A tryptophan on one helix of the target, a rhodanese-like domain-containing protein from Cyanophyceae, lay against four residues of the starting 64-residue minibinder. Around it stretched a largely nonpolar surface bordered by glycine-containing loops. All structures and changes in binding described here were predicted, and none was measured.

Target sequence: MSQYADSSVLVDTQWLANHLNDPNVRIIEVDMSLEPYKNAHIPSAVFWNIFTDLLLPDLKMNWDAQAFEKLMARSGITNDTTVIAYGSYPGTGAWIFWLLKVFGHENARVLNGGYQKWKSEACPLLMRRLTLLMRSPAFKTLHFYAKLYLPITTILTHGL

Starting binder: MKEKIEYYEYDDDGDEDKLVVEDDFDKNELRMTYYSKSGEKKEMIIDKKSGAIINPFPKDLFVR

Folding the sequences together gives this model.
């Protein structure tokens, strides 16, 4: 039997525009460099660099749960936080949605229409240099979450 | 068993291109398929076990 992620995990641009000040919503811009973010970004968005934050040097996905927990913590994300990602490349939001689910963070949404739709509708943007504001709620169970979702075969084959 | 998300993103011409993302638990793969209005089709695959990324949409990802 096939399963679909139902359309309730999609949010539209109006929904996100109405939640820019919601402390339980975190927006992540994901790109290959900081320059698009510095030029313009969705208000409250935190920046993730694909190469340094998501990939290993050999350009494979970084599955280190502790590294992911640190990334989430410095982004102000707890287990109860709804996360929406966007970026300059097609499918960025869905990539991060899936990544979050692999690490056990179920509270994720995908921006329908993507960043280009956000911009074409003249939704809010900030045009200033990135300053990371470390306003993080405590991570109470995230690293526990990630450990529970690590592949069993990886654990067993490494003698853990 | 698969989970699937279908949604749209604007391209540079303002057309809505379709994105289909499939999480295939049996193959342990994530497959992202892009369909342009003009009929172009691209697929990116992530092997969940190794973390390898095949045919990344941002081609510059592997040129570094």
């Amino acid at each position: 039997m096939s399963q679909y992620a139902d359309s309730s995990v999609l949010v539209d641009t109006q929904w996100l525009a109405n939640h820019l000040n919601d402390p339980n919503v975190r927006i992540i811009e994901v790109d290959m460099s900081l320059e698009p973010y510095k030029n313009a970004h969705i208000p409250s968005a935190v920046f993730w660099n694909i190469f340094t934050d998501l990939l290993l040097p050999d350009l494979k996905m970084n599955w280190d749960a502790q590294a992911f927990e640190k990334l989430m913590a410095r982004s102000g994300i707890t287990n109860d936080t709804t996360v929406i990602a966007y970026g300059s490349y097609p499918g960025t939001g869905a990539w991060i949605f899936w990544l979050l689910k692999v690490f056990g963070h179920e509270n994720a949404r995908v921006l329908n229409g993507g960043y280009q739709k956000w911009k074409s509708e003249a939704c809010p943007l900030l045009m200033r240099r990135l300053t990371l504001l470390m306003r993080s709620p405590a991570f109470k169970t995230l690293h526990f979450y990630a450990k529970l979702y690590l592949p069993i075969t990886t654990i067993l084959t490494h003698g853990l | 068993m698969k989970e699937k998300i279908e949604y749209y993103e604007y391209d540079d011409d303002g057309d809505e291109d379709k994105l289909v993302v499939e999480d295939d638990f049996d193959k342990n793969e994530l497959r992202m398929t892009y369909y342009s209005k003009s009929g172009e089709k691209k697929e990116m695959i992530i092997d969940k076990k190794s973390g390898a990324i095949i045919n990344p949409f941002p081609k510059d990802l592997f040129v570094r």

The binder's first strand ran along these loops, while its other strands covered the helix bearing that tryptophan, Trp98. Each candidate was made from, and compared with, the best design so far, called the template.

## Tyr10 to phenylalanine

The first swap was Tyr10→Phe. The binder's tyrosine lay against target Gln116, Lys117 and Ser120, and shared a backbone hydrogen bond with Gly113. With phenylalanine in place, the binder was predicted to fall far short of the template, and no reliable complex emerged. The hydroxyl may have suited these polar neighbors, although the contacts did not explain so large a loss.

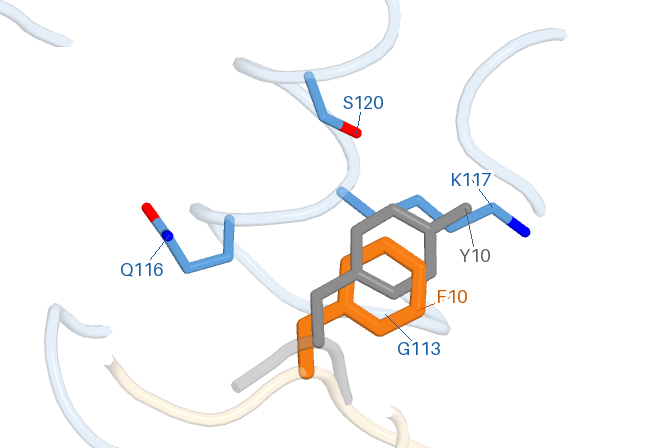
Binder Tyr10→Phe beside target Gly113, Gln116, Lys117 and Ser120, with the old side chain gray, the new one orange and target residues blue. Each close-up shows one of several predicted models, with close polar atoms joined by dashes; some don't hold up in repeat predictions, and the text doesn't count them.

## Tyr10 to alanine

Tyr10→Ala removed the whole ring from the same patch. The swap severely compromised predicted affinity, again leaving the binder's placement uncertain. Since neither replacement served, the position seemed to need the complete tyrosine side chain.

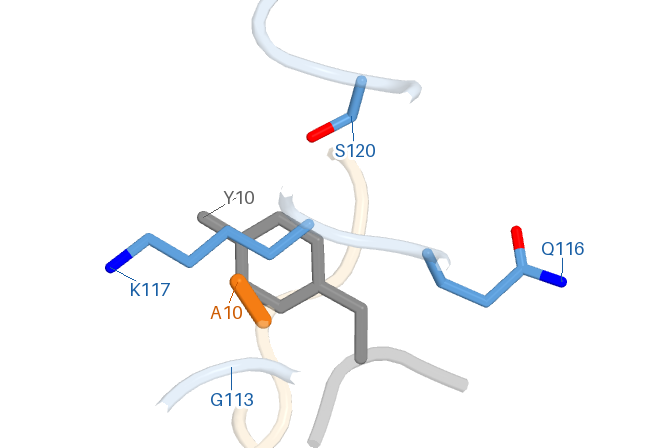
Tyr10→Ala, overlaid on the template's pose, with target Gly113, Gln116, Lys117 and Ser120.

## Position 9

Glu9→Leu replaced a binder side chain that touched target Pro90, Gly113 and Gly114 and hydrogen-bonded to the backbone of Gly91. When it was modeled, the complex was greatly destabilized and had no dependable arrangement. Leucine cannot make that bond, and probably left a polar backbone group without a partner.

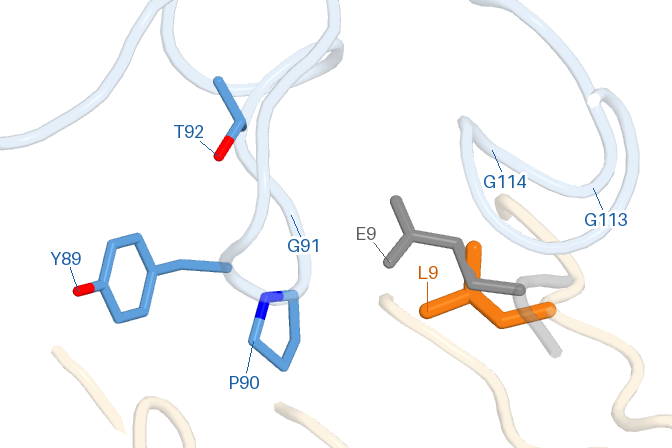
Glu9→Leu, overlaid on the template's pose, among target residues 89 to 92, Gly113 and Gly114.

## Position 58

Pro58→Met altered a binder loop residue resting on target Tyr89. Given this swap, the binder was expected to bind better, and the candidate became the template. Methionine kept Tyr89 and also reached the target's Met32, suggesting that a longer, flexible side chain covered more nonpolar surface.

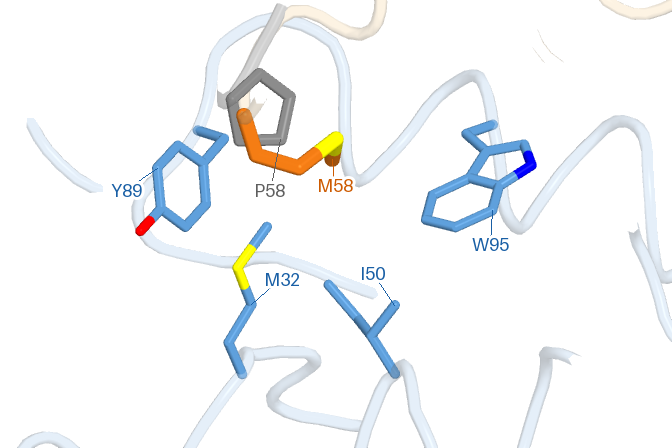
Pro58→Met with target Met32, Ile50, Tyr89 and Trp95.

## Positions 3, 21 and 61

Glu3→Met, Val21→Leu and Leu61→Ile were made together. In the binder, Glu3 had no consistent partner, Val21 touched target Ala94, and Leu61 touched target Met32 and Phe51. The candidate appeared in the model to outbind the template, and all three swaps were carried forward.

Met3 now met target Phe97 and Leu21 added Trp98, while Ile61 retained only Phe51 and binder Glu9 lost Gly114. Fuller coverage of the aromatic residues was a plausible cause, but this comparison could not apportion the credit.

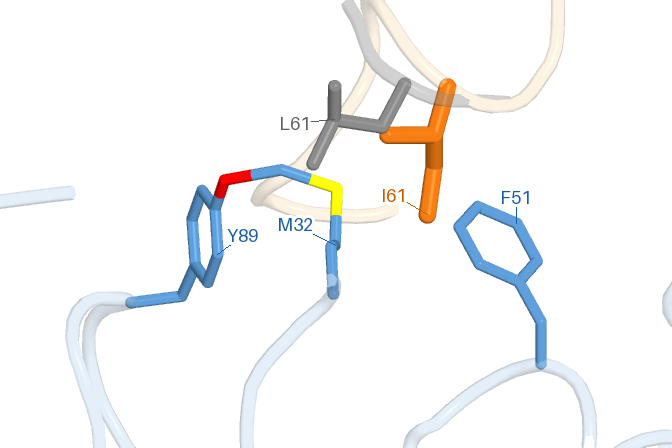
Leu61→Ile with target Met32, Phe51 and Tyr89.

## Position 12

Asp12→Glu lengthened a binder loop residue that hydrogen-bonded to target Gln116. The swap left predicted affinity about the same and was not adopted. Glutamate only grazed Gln116, while binder Ile61 picked up Tyr89. The hydrogen bond seemed to contribute little, unless that new contact offset its loss.

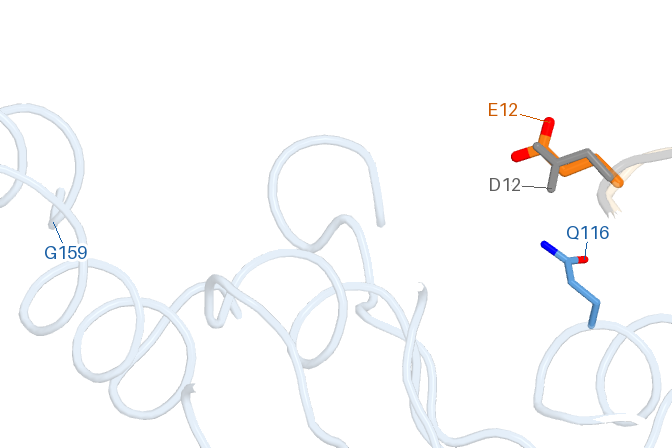
Asp12→Glu with target Gln116 and Gly159.

## Position 32 to lysine

Met32→Lys changed the binder's own Met32, which sat on strand 3 against target Gly91, Ala94 and Trp95. The modeled complex was strongly destabilized. The binder adopted a different pose, with lysine just brushing Gly91, probably because burying a charge on this nonpolar patch was too costly.

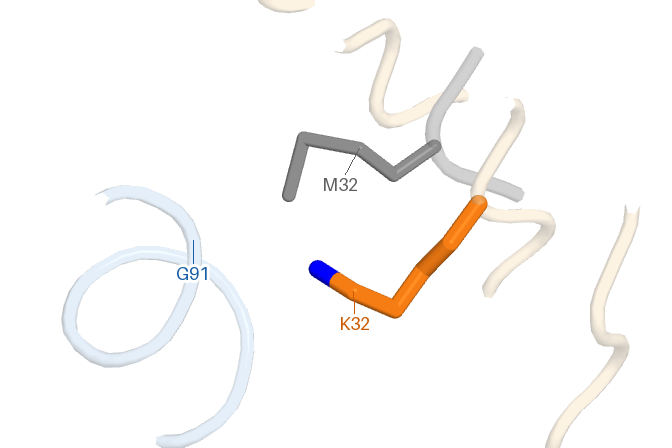
Binder Met32→Lys near target Gly91, with the template overlaid on the candidate's pose.

## Position 5

Ile5→Asn replaced a residue of the binder's first strand that leaned on target Phe97. With asparagine, the binder was expected to bind far worse, and it could not be placed with confidence. A small polar amide was presumably a poor substitute for hydrocarbon against the phenyl ring.

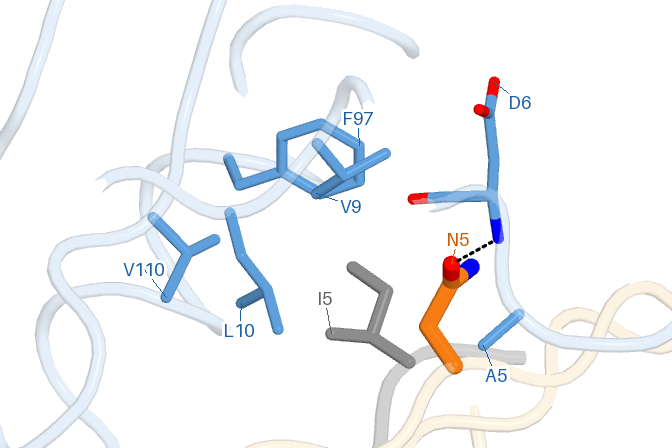
Ile5→Asn with target Ala5, Asp6, Val9, Leu10, Phe97 and Val110.

## Positions 8, 30 and 53

This candidate combined Tyr8→Leu, Leu30→Thr and Ile53→Phe. The backbone of binder Tyr8 hydrogen-bonded to target Asn112 and Gly113, while Leu30 touched Trp98 and Ile53 touched Met61. With all three swaps, the binder was predicted to underperform the template by a wide margin, and no trustworthy pose was found. Threonine may have covered Trp98 poorly, but any of the swaps could have been responsible.

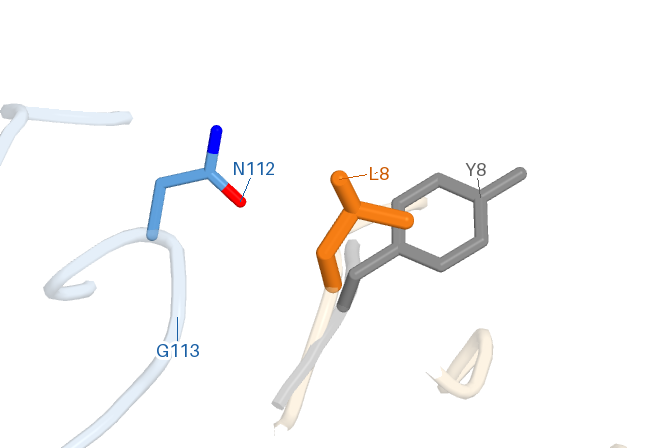
Tyr8→Leu with target Asn112 and Gly113.

## Position 3

Met3→Glu restored the binder's original residue in place of the methionine touching target Phe97. The swap compromised predicted affinity, so methionine stayed. Glutamate again found no lasting partner, and the contacts regained by binder Glu9 with Gly114 and Lys48 with Trp98 did not compensate. This reversal isolated Met3 as a contributor, most likely through its nonpolar contact with the ring.

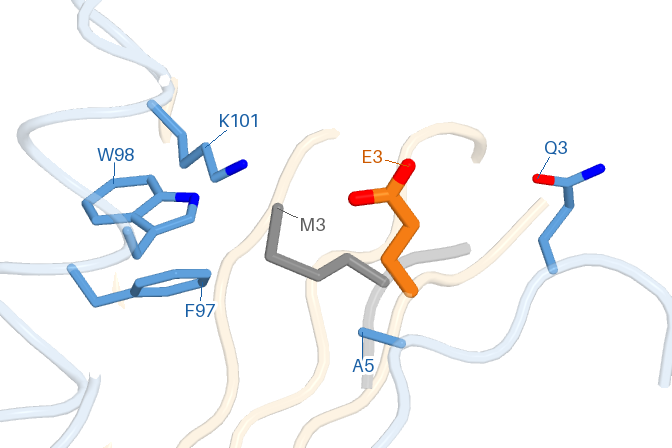
Met3→Glu with target Gln3, Ala5, Phe97, Trp98 and Lys101.

## Positions 23, 30 and 53

Asp23→Tyr, Leu30→Ile and Ile53→Phe came together. Binder Asp23 hydrogen-bonded to target Trp98, against which both it and Leu30 rested, and Ile53 touched Met61. When these swaps were modeled, the complex was destabilized, and the template was retained.

Tyr23 lay against Phe97 and Trp98 and bonded to the backbone of Ala94, Ile30 kept Trp98, and Phe53 moved to Trp95. The binder shifted, gaining contacts with target Trp63, Lys101 and Val102. However, its first strand lost Ile5's hold on Phe97 and the backbone bonds from Tyr8 to Asn112 and Tyr10 to Gly113. The added bulk may have pried that strand away, though no single swap could be blamed.

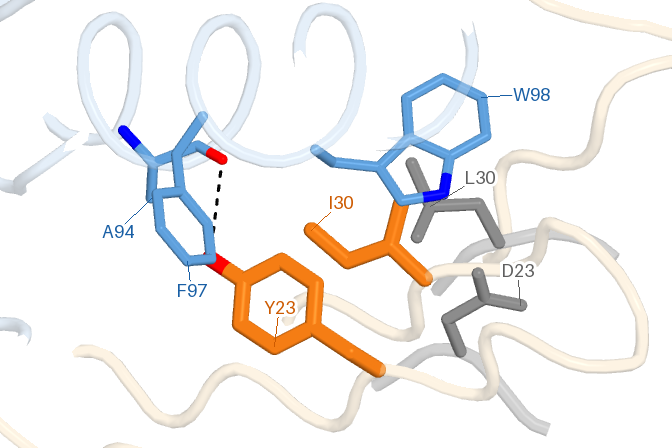
Asp23→Tyr and Leu30→Ile with target Ala94, Phe97 and Trp98.

## Position 61

Ile61→Tyr enlarged the binder loop residue touching target Phe51. The binder was expected to bind much as before, and isoleucine was kept. Tyrosine met the target's Met32 instead, while binder Phe62 took over Phe51, so the loop apparently exchanged one nonpolar arrangement for an equivalent one.

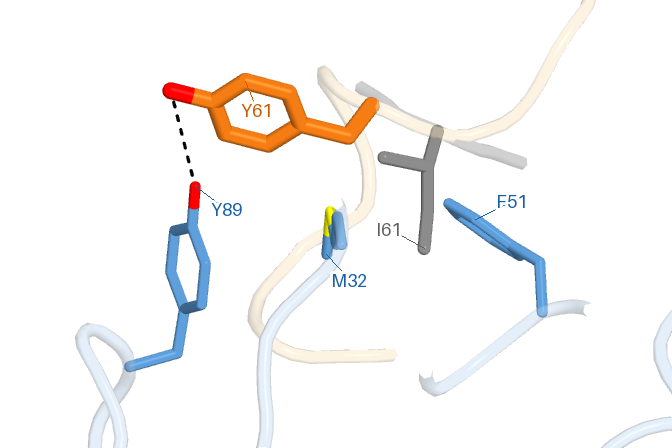
Ile61→Tyr with target Met32, Phe51 and Tyr89.

## Position 4

Lys4→Phe replaced a binder residue lying against target Tyr4. With phenylalanine in place, the candidate appeared to match the template in predicted binding and was set aside. Phe4 touched Gln3 and Tyr4 and formed a backbone hydrogen bond with Ala5, while binder Ile5 gained Ala5 and Val110. These contacts may have added little because chain ends such as the target's N-terminus are often mobile.

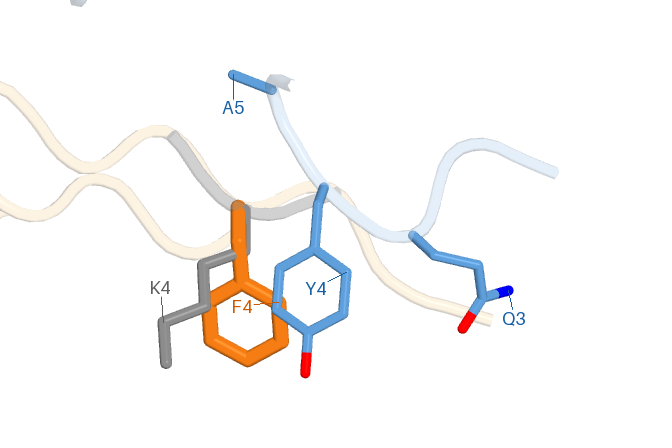
Lys4→Phe with target Gln3, Tyr4 and Ala5.

## Positions 2, 19 and 23

Lys2→Ala, Leu19→Ile and Asp23→Lys were combined. Binder Lys2 skimmed target residues 2 to 4, Leu19 touched Pro90 and Gly91, and Asp23 hydrogen-bonded to Trp98. The swaps sharply compromised predicted affinity and yielded no credible complex. Lysine cannot accept a hydrogen bond from the tryptophan's indole as aspartate can, which made position 23 a suspect, though an unproven one.

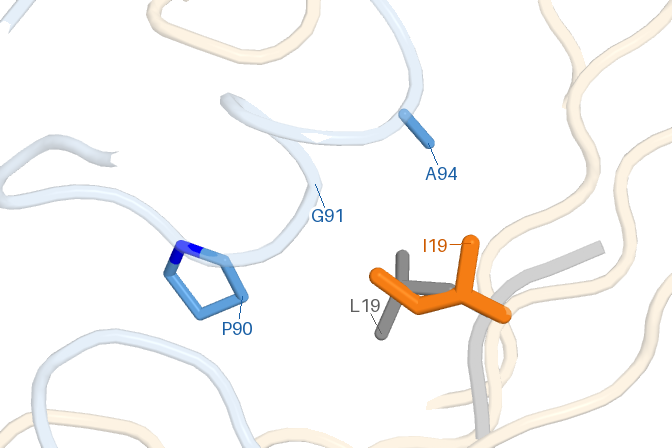
Leu19→Ile with target Pro90, Gly91 and Ala94.

## Position 32 to isoleucine

Met32→Ile returned to the binder methionine lying on target Gly91, Ala94 and Trp95. The modeled complex was stabilized, and this candidate became the template.

Isoleucine kept Ala94 and Trp95 but gave up Gly91, and binder Leu19 eased away from Pro90 and Gly91. On the first strand, Tyr7 gained a hydrogen bond to the backbone of target Ala94, and Tyr8 settled against Asn112 and Gly113. Unlike lysine, isoleucine kept the patch nonpolar, and its compact, strand-favoring shape may have seated the sheet better than methionine did.

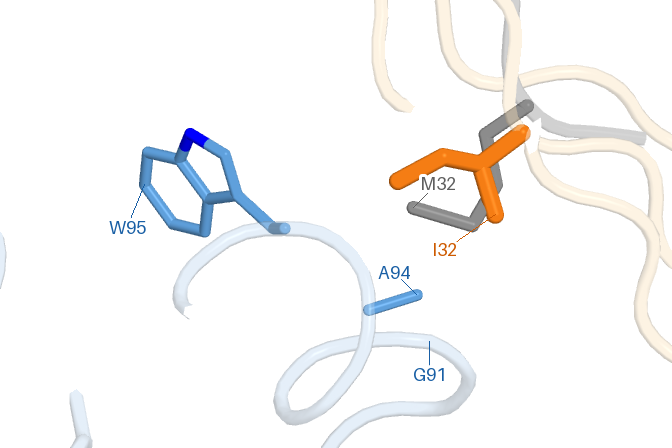
Binder Met32→Ile with target Gly91, Ala94 and Trp95.

## Position 19

Leu19→Ile was now made alone, at a binder residue that had only slight contact with target Pro90 and Gly91. Binding was expected to be essentially unchanged, and leucine remained. Isoleucine grazed only Gly91, while binder Met58 regained the target's Met32. This tolerance pointed to the other swaps in the earlier combination, although the template had since changed.

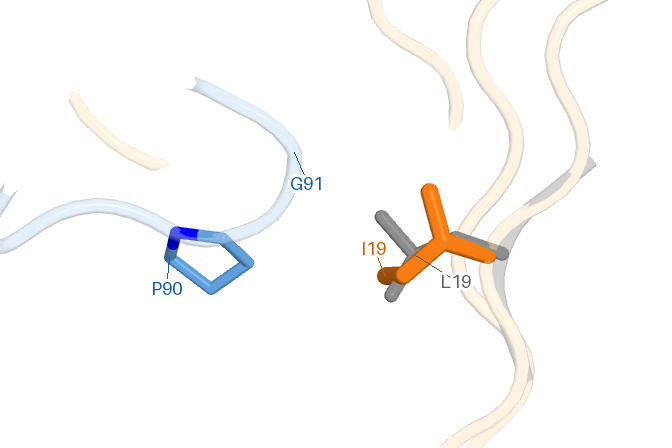
Leu19→Ile with target Pro90 and Gly91.

## Positions 46, 49 and 61

This candidate carried Ile46→Thr, Lys49→Val and Ile61→Val. Binder Ile46 bridged target Met61, Trp95 and Trp98, Lys49 brushed Trp63, and Ile61 touched Phe51. With these swaps, the binder was predicted to perform far below the template, and they were discarded.

Thr46 made no persistent contact, whereas Val49 still brushed Trp63 and Val61 touched target Met32 and Phe51. Binder Lys4 gained Tyr4, but the recently acquired contacts of Tyr7 and Tyr8 disappeared. Loss of the nonpolar bridge at position 46 was the likeliest cause, though it was not tested alone.

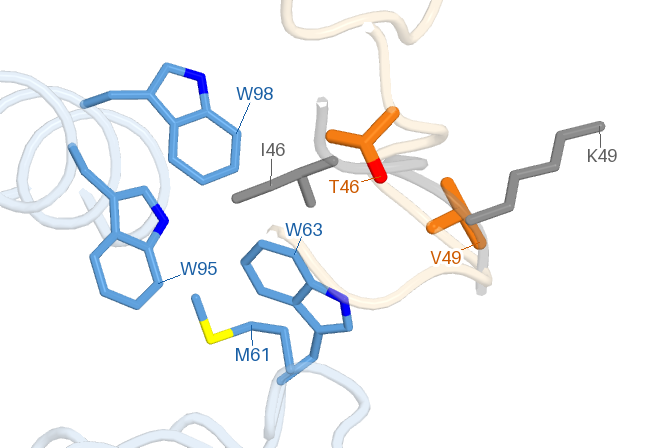
Ile46→Thr and Lys49→Val with target Met61, Trp63, Trp95 and Trp98.

## What the predictions favored

The best design carried Glu3→Met, Val21→Leu, Met32→Ile, Pro58→Met and Leu61→Ile. It had a confidently modeled interface and was predicted to bind far better than the starting binder.

Final binder: MKMKIEYYEYDDDGDEDKLVLEDDFDKNELRITYYSKSGEKKEMIIDKKSGAIINPFMKDIFVR

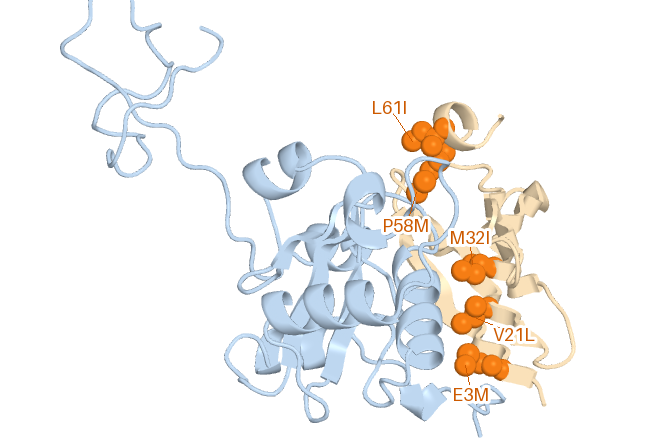
The final complex, with the target pale blue, the binder pale orange and side chains differing from the start as orange spheres.

The predictions favored nonpolar cover for the target's aromatic helix: binder Met3 and Ile5 on Phe97, and a compact isoleucine at 32 on Ala94 and Trp95. Leu21, Leu30 and Ile46 enclosed Trp98, with Asp23 as its hydrogen-bond partner, although these four were changed only in combinations. Methionine was preferred to proline at 58, beside target Tyr89.

Along the target's loops, the models favored specific polar groups: glutamate at binder position 9 for the backbone of Gly91, tyrosine at 10 beside Gln116, Lys117 and Ser120, and intact backbone bonds to Asn112 and Gly113. Positions 4, 12, 19 and 61 each tolerated a swap without predicted gain. The changes to avoid were charged or polar side chains at 3, 5 and 32, loss of Glu9 or Tyr10, and probably any added bulk that displaced the first strand.